# Substitutions in a nanobody against a VOC domain-containing protein

The target, a VOC domain-containing protein: MAPVARVRSVVLDCPEPLELARFYAQIAGGTPEEEDPDWVVLQIPGGPRLAFQRVTGLTPSEWPRSDRNAQQFHLDFDAGPTWEELDAAHEKVLALGARPLDLEDREKKDFQVYADPAGHPFCLCRIEHP

The starting nanobody: EVQLVESGGGLVKPGGSLRLSCAASGFTLGDYNMLWFRQAPGKEREFVSAIYYGGEIAYADSVKGRFTISRDNAKNSLYLQMNSLRAEDTAVYYCVTQDTEGGVVTRYWGQGTLVTVSS

Predicted structure:
């Protein structure tokens, strides 16, 4: 059965669309395109199209809570197959202004969780076999 | 007025230790993300360590196990204990506040303190 439609974009609500688009461009590439002050688009090379929609008064996600201000979606980024590669990405996202949410249990997990500057959770993942 | 004043830099031999201090005034240090950055001659500023207002601590891979960040809220001060120093740790070290209110990363930088690791 053929699909009804194609995925166009994943849309992130944020207080400052261009600034958040620049944050993700530094992580995953692409050039932010401001279609208007309230709507910025970022085509990640080889990846999804992201769109950033201005919302004033946004209450940040309270990850890992699921009962209030829960995340709706989050992005996973492949940081490479080794902890060395993930550690390099870790330094870079923190330098860009991400905040760590869960860095524990490397022995049991293949990912680490961060908040972007707008408060959305995202993961850096160690993926041995993509 | 927000002020960050670093101290504790100096000349030290490889393998030695230094403790950097950052005295904050004009704000409550414990309410902000507090970071250390460094800049070696001819290089870009790079992340060293952070202690976030929620208590999370992070380090650059190059300093893990050698450097320890801490804060003392009663003294409104941030610290960086640097052990097992190497020549590549030579840099100006900056104390930095970070705020992401409004979805924009805003940083206020101290003037820096020079650390030189040399024989």
């Amino acid at each position: 059965m053929a699909p009804v439609a194609r995925v166009r974009s994943v849309v992130l609500d944020c207080p400052e669309p261009l600034e958040l688009a620049r944050f993700y461009a530094q992580i995953a590439g692409g050039t932010p395109e401001e279609e208007d002050p309230d709507w910025v688009v970022l085509q990640i090379p080889g990846g999804p199209r992201l769109a950033f929609q201005r919302v004033t008064g946004l209450t940040p996600s309270e990850w890992p809570r699921s009962d209030r201000n829960a995340q709706q979606f989050h992005l996973d980024f492949d940081a490479g197959p080794t902890w060395e590669e993930l550690d390099a990405a870790h330094e870079k996202v923190l330098a860009l202004g991400a905040r760590p949410l869960d860095l524990e249990d490397r022995e049991k997990k293949d990912f680490q969780v961060y908040a972007d500057p707008a408060g959305h959770p995202f993961c850096l993942c160690r993926i041995e076999h993509p | 007025e927000v002020q960050l004043v670093e101290s504790g830099g100096g000349l030290v031999k490889p393998g030695g230790s230094l403790r950097l201090s950052c005295a904050a005034s004009g704000f409550t240090l414990g309410d902000y993300n507090m970071l250390w950055f460094r800049q070696a001659p001819g290089k870009e500023r790079e992340f060293v360590s952070a202690i976030y207002y929620g208590g999370e601590i992070a380090y650059a891979d190059s300093v893990k196990g050698r450097f320890t960040i801490s804060r003392d809220n009663a003294k409104n001060s941030l610290y960086l204990q640097m052990n097992s120093l190497r020549a590549e740790d030579t840099a100006v070290y900056y104390c930095v506040t970070q705020d992401t209110e409004g979805g924009v990363v805003t940083r206020y930088w101290g003037q820096g303190t020079l650390v030189t690791v040399s024989s």

The site centres on a target helix bearing Glu91, Leu94 and Ala95, which meets the binder's framework. The binder's CDR2 loop faces target Arg99 and Pro100 on the following strand, while CDR3 reaches target Glu16, Glu19, Gly97 and Pro117. Numbering is sequential along each chain. Every structure and outcome here is computed, and none is measured.

Each step is compared with the parent sequence, the best design up to that point, and its substitutions carry forward only where stated.

## Phenylalanine in place of Gly103

Binder Gly103, in CDR3, grazes target Pro15, Glu19, Pro117 and Ala118. Is phenylalanine here a gain or a loss for binding?

A large predicted loss. The variant has no reliable pose, perhaps because a ring cannot fit where glycine lies so near the target.

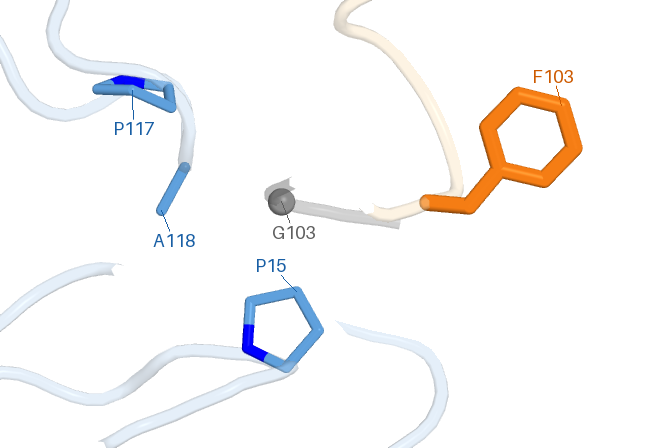
Phenylalanine (orange) in place of binder Gly103 (gray), overlaid on the parent's pose, with target Pro15, Pro117 and Ala118 (blue). Dashes in these pictures mark polar contacts in a single prediction; the text goes by what most predictions agree on, which may be fewer bonds.

## Isoleucine in place of Tyr52, valine in place of Arg107

Binder Tyr52, in CDR2, rests on target Arg99 and Pro100, and binder Arg107, in CDR3, hydrogen-bonds to the backbone of target Ala95. Do isoleucine at 52 and valine at 107 compromise binding?

Yes, severely, according to the prediction, which cannot place the binder with confidence. Losing either the aromatic packing or the hydrogen bond could be responsible.

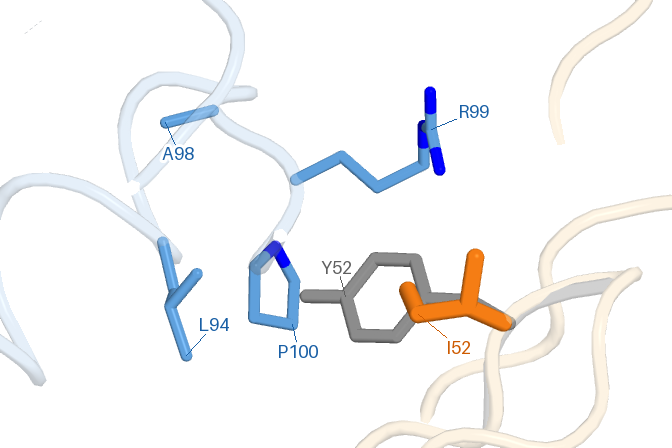
Isoleucine in place of binder Tyr52, overlaid on the parent's pose, with target Leu94, Ala98, Arg99 and Pro100.

## Leucine in place of Val104

Binder Val104, in CDR3, lies against target Glu16 and Glu19. If leucine goes in, does binding go down?

Yes, predicted binding drops sharply, and no dependable pose emerges. Leucine is only one carbon larger, but its longer reach and different branching may not suit a close fit.

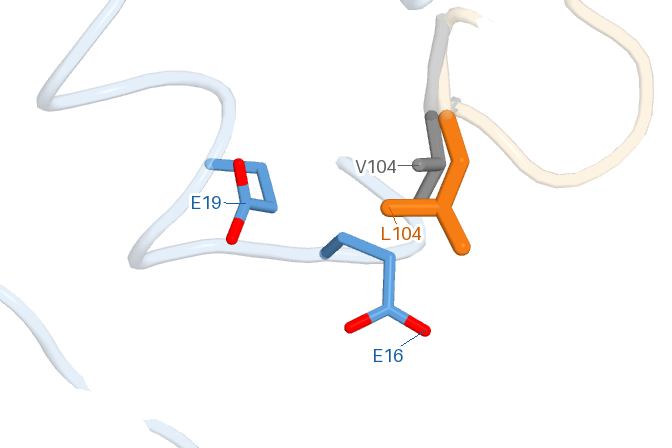
Leucine in place of binder Val104, with target Glu16 and Glu19.

## Asparagine in place of Gly103

Binder Gly103 lightly touches the target around Pro15 and Pro117. Does asparagine here weaken or strengthen the grip?

It greatly weakens the predicted grip, leaving the pose uncertain. With polar and aromatic replacements both faring badly, this CDR3 position probably needs glycine's small size or backbone freedom.

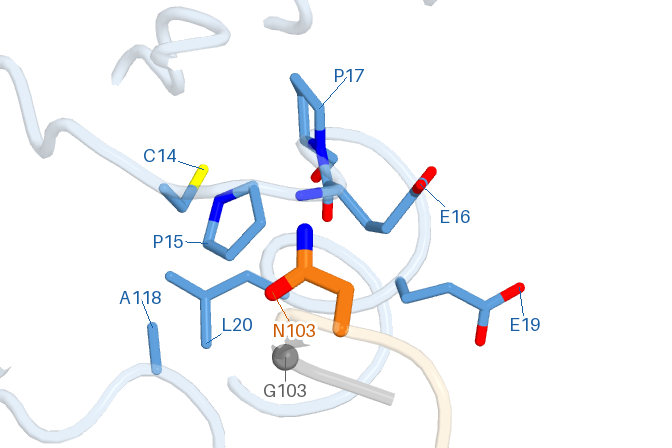
Asparagine in place of binder Gly103, overlaid on the parent's pose, with target residues including Pro15, Glu16, Glu19 and Ala118.

## Serine in place of Gln98, phenylalanine in place of Gly103

In CDR3, binder Gln98 brushes target Gly97 and Ala98, while binder Gly103 skims the patch around target Pro117. Are serine at 98 and phenylalanine at 103 an improvement over the parent sequence?

No, predicted binding is far worse, with no settled pose. The phenylalanine is damaging enough alone to account for this. Serine does not rescue it, and its own effect is unknown.

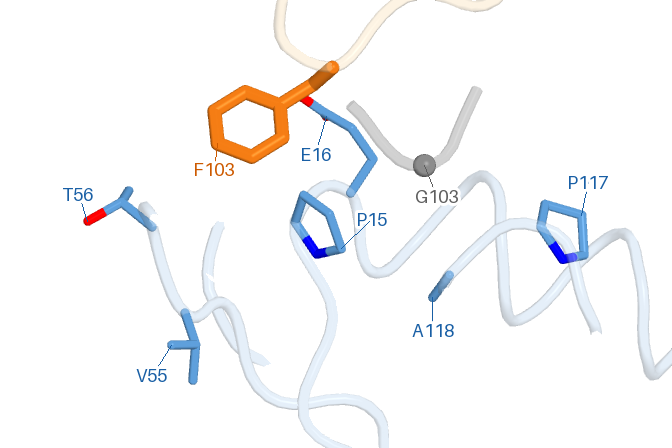
Phenylalanine in place of binder Gly103, overlaid on the parent's pose, with target residues including Pro15, Glu16, Pro117 and Ala118.

## Methionine in place of Gly102

Binder Gly102, in CDR3, makes glancing contact with target Pro15 and Glu16. Would you call methionine here a gain or a loss?

Seemingly a heavy loss in computed binding. There is no trustworthy pose to inspect, but a long hydrophobic side chain may crowd the target or alter the loop's shape.

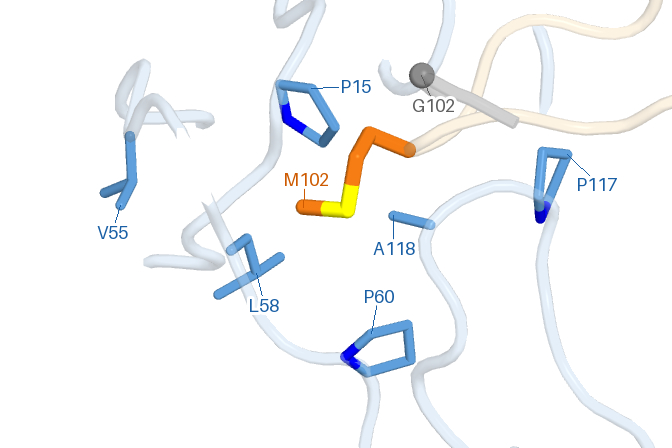
Methionine in place of binder Gly102, overlaid on the parent's pose, with target residues including Pro15, Val55, Leu58 and Pro117.

## Asparagine in place of Arg107

Binder Arg107 reaches from CDR3 to hydrogen-bond with the backbone of target Ala95. Does asparagine here compromise binding?

Yes, predicted binding suffers badly, and the binder's placement becomes unclear. Asparagine can donate hydrogen bonds, but it is uncharged and probably too short to reach the same backbone.

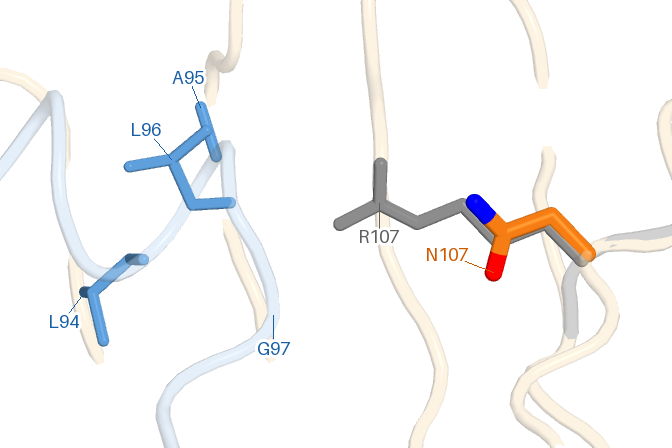
Asparagine in place of binder Arg107, overlaid on the parent's pose, with target Leu94, Ala95, Leu96 and Gly97.

## Isoleucine in place of Thr100

Binder Thr100, in CDR3, leans on target Pro117. If isoleucine replaces it, does binding fall?

Yes, it falls steeply in the prediction, and no convincing pose remains. Isoleucine keeps threonine's branching but trades the hydroxyl for an ethyl group, so added bulk or lost polarity may unsettle the loop.

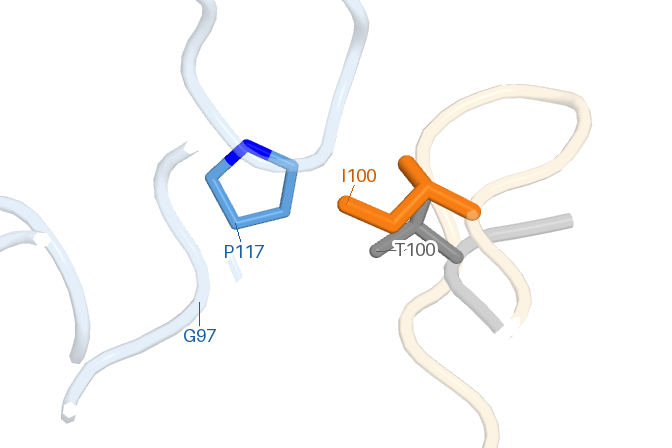
Isoleucine in place of binder Thr100, with target Gly97 and Pro117.

## Tryptophan in place of Tyr52

Binder Tyr52, in CDR2, sits against target Arg99 and Pro100. Does tryptophan here weaken or strengthen the grip?

It weakens the modelled grip by a wide margin and throws the pose into doubt. Being aromatic is apparently not enough: the double ring may be too bulky, or tyrosine's hydroxyl may matter.

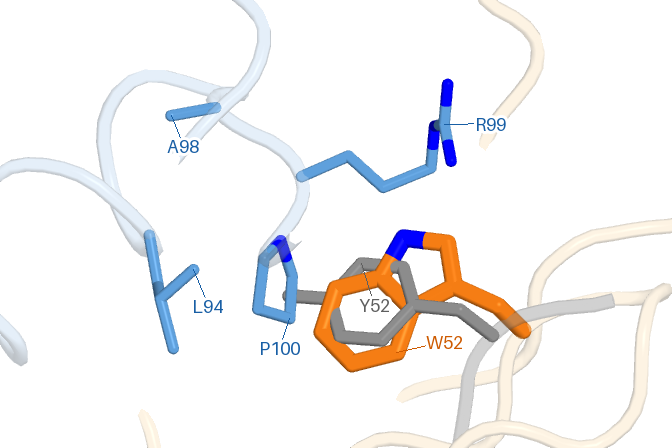
Tryptophan in place of binder Tyr52, with target Leu94, Ala98, Arg99 and Pro100.

## Serine in place of Gly30, leucine in place of Glu56

Binder Gly30, in CDR1, has no lasting contact with the target, while binder Glu56, in CDR2, forms a salt bridge with target Arg99. Are serine at 30 and leucine at 56 an improvement over the parent sequence?

Yes, a predicted improvement, and both substitutions carry forward. Leu56 gives up the salt bridge and settles against target Pro100, while Ser30 still makes no consistent contact. Nonpolar packing on the proline ring may be worth more here than the charge pair. Serine could also help indirectly by steadying CDR1, so neither substitution can take the credit alone.

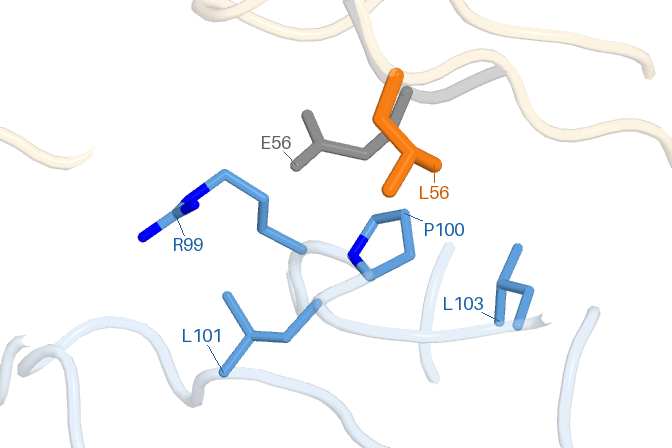
Leucine in place of binder Glu56, with target Arg99, Pro100, Leu101 and Leu103.

## Asparagine in place of Gly102

Binder Gly102, in CDR3, just reaches target Pro15 and Glu16. In your view, is asparagine here a gain or a loss for binding?

A predicted gain, and Asn102 joins the parent sequence. It touches the same two residues only lightly, so the contacts do not explain the result. A short polar side chain may support the loop's turn in a way that the longer, hydrophobic methionine cannot.

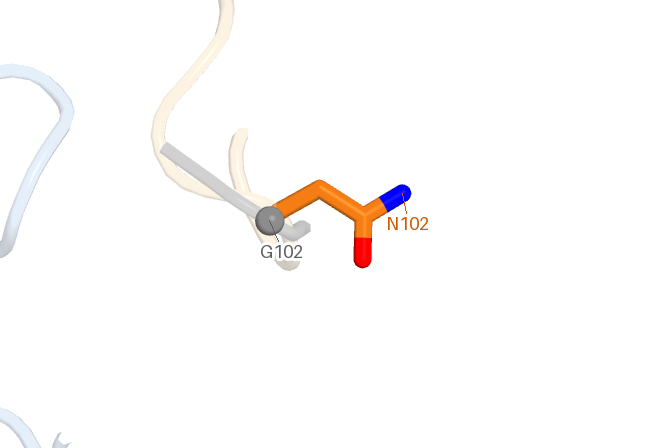
Asparagine in place of binder Gly102, with no target residue near enough to be drawn.

## Phenylalanine in place of Asn33

Binder Asn33, in CDR1, has only marginal contact with target Arg99. Does phenylalanine here compromise binding relative to the parent sequence?

Yes, computed binding is much poorer, and the pose is unreliable. An aromatic ring can stack on arginine, but there may be too little room for one at this spot.

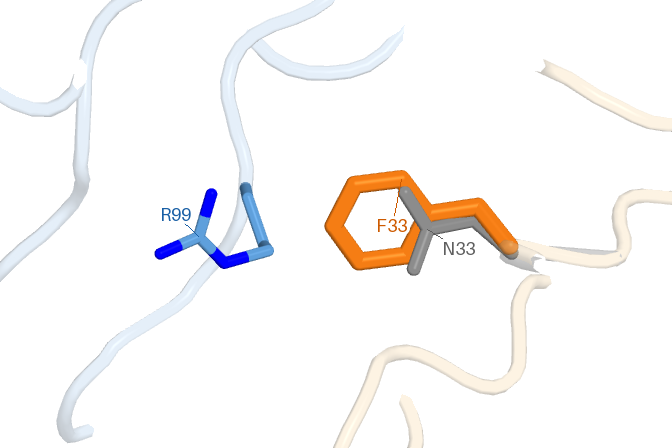
Phenylalanine in place of binder Asn33, overlaid on the parent's pose, with target Arg99.

## Methionine in place of Arg107

In the current parent sequence, binder Arg107 hydrogen-bonds to the backbone of both target Leu94 and Ala95. If we introduce methionine, does binding go down?

Yes, predicted binding drops a long way, with no clear placement on the target. Methionine has much of arginine's length but lacks its charge and hydrogen-bond donors. Reach alone therefore seems insufficient beside the carbonyl oxygens at the end of this helix.

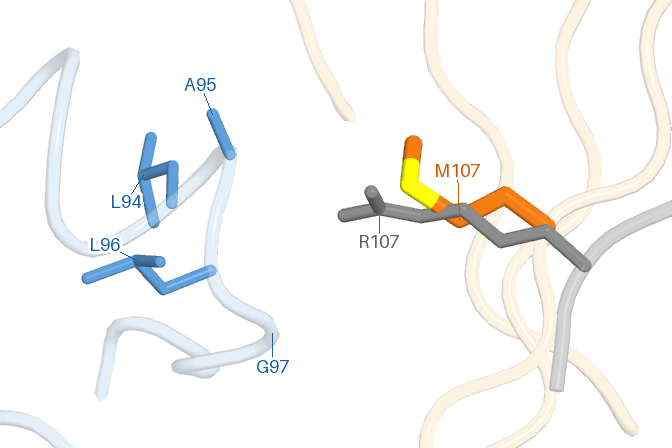
Methionine in place of binder Arg107, with target Leu94, Ala95, Leu96 and Gly97.

## Histidine in place of Tyr59, phenylalanine in place of Arg107

Binder Tyr59, in CDR2, makes a backbone hydrogen bond to target His90, and binder Arg107 holds the backbone of target Leu94 and Ala95. Do histidine at 59 and phenylalanine at 107 weaken or strengthen the grip?

They weaken the predicted grip severely, and the pose is unresolved. Losing arginine's hydrogen bonds is a plausible cause, given the other substitutions at 107, but the histidine's contribution cannot be separated out.

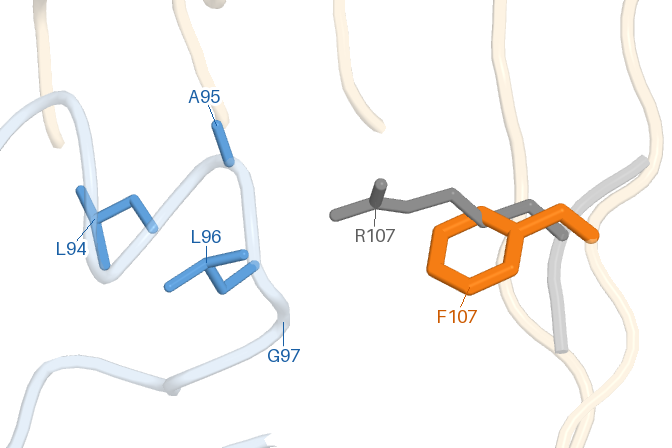
Phenylalanine in place of binder Arg107, overlaid on the parent's pose, with target Leu94, Ala95, Leu96 and Gly97.

## Aspartate in place of Gly54

Binder Gly54, in CDR2, does not consistently touch the target. Is aspartate here an improvement over the parent sequence?

Yes, predicted binding improves, and Asp54 is kept. It forms a salt bridge with target Arg99, and the neighbouring binder Tyr53 now rests against that arginine too. The likely benefit is that Arg99 regains an acidic partner, which it lost with binder Glu56, while Leu56 remains available for nonpolar packing.

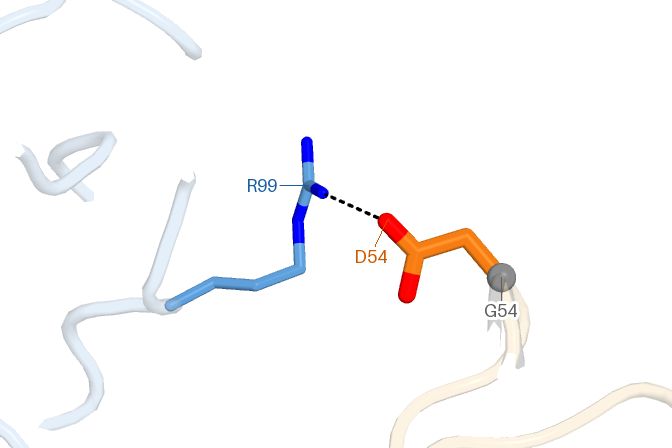
Aspartate in place of binder Gly54, with target Arg99.

## Aspartate in place of Ala58

Binder Ala58, in CDR2, brushes target His90, Leu94, Pro100 and Leu103. Would you expect aspartate here to be a gain or a loss?

A large loss in predicted binding. Asp58 hydrogen-bonds to target His90 and presses against Leu103, but other contacts give way. Binder Phe47 loses its packing with target Ala95, binder Leu56 loses its packing with target Leu103, and the backbone hydrogen bond from binder Tyr59 to target His90 disappears. A larger, charged side chain in this mostly hydrophobic patch probably displaces its neighbours at a cost the new bond cannot repay.

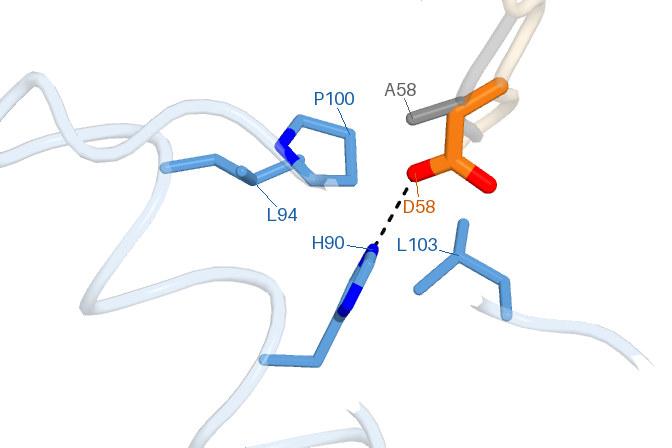
Aspartate in place of binder Ala58, with target His90, Leu94, Pro100 and Leu103.

## Aspartate in place of Tyr53

Binder Tyr53, in CDR2, lies against target Arg99 and hydrogen-bonds to it. Does aspartate here compromise binding?

No, predicted binding is about the same, and the parent sequence keeps its tyrosine. Asp53 forms a salt bridge with target Arg99, which seems roughly to make up for the tyrosine's packing and hydrogen bond.

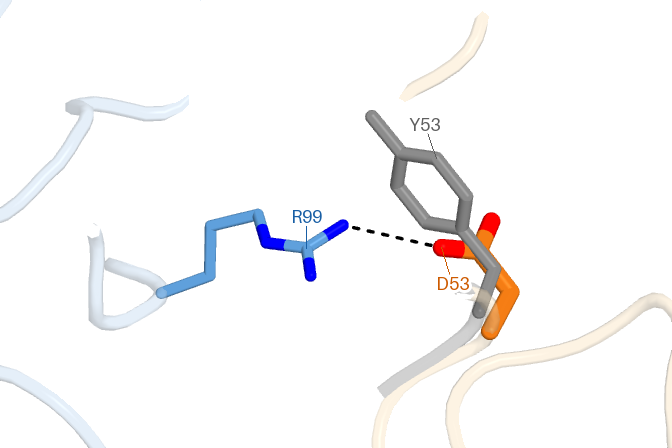
Aspartate in place of binder Tyr53, with target Arg99.

## The design with Ser30, Asp54, Leu56 and Asn102

The best design overall: EVQLVESGGGLVKPGGSLRLSCAASGFTLSDYNMLWFRQAPGKEREFVSAIYYDGLIAYADSVKGRFTISRDNAKNSLYLQMNSLRAEDTAVYYCVTQDTENGVVTRYWGQGTLVTVSS

It carries serine in place of Gly30, aspartate in place of Gly54, leucine in place of Glu56 and asparagine in place of Gly102. Its predicted binding is far better than that of the starting nanobody, and its interface is modelled with confidence.

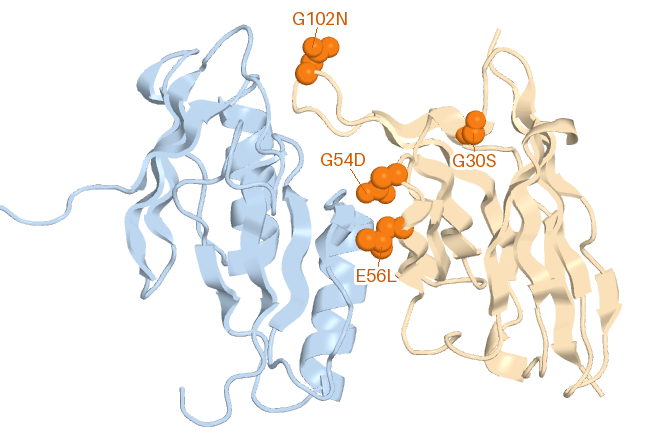
The whole final complex, with the target in pale blue, the binder in pale orange and the side chains that differ from the start as orange spheres.

## What this target wants from a binder

The predictions favor a CDR2 that serves both the charged and the nonpolar parts of the target strand. Binder Tyr52 lies on target Arg99 and Pro100, an acid at binder position 54 pairs with that arginine, and position 53 accepts tyrosine or aspartate. Binder Leu56, introduced together with Ser30, covers target Pro100, Leu101 and Leu103. Nearby, a small, uncharged alanine is preferred to aspartate at binder position 58.

Along the target helix, the models favor binder Arg107, a long hydrogen-bond donor that reaches the backbone of target Leu94 and Ala95. Binder Phe37, Phe47, Tyr59, Ala60 and Asp61 also meet this helix, though none is varied on its own. Like charges remain close between binder Asp61 and target Asp87, and between binder Lys64 and target Arg106, with untested effects.

In the middle of CDR3, the predictions favor compact residues: binder Thr100 on target Pro117, binder Val104 against target Glu16 and Glu19, glycine at 103 and asparagine at 102. They argue against bulkier hydrophobic side chains at those positions, phenylalanine at 33, tryptophan at 52, and giving up the arginine at 107.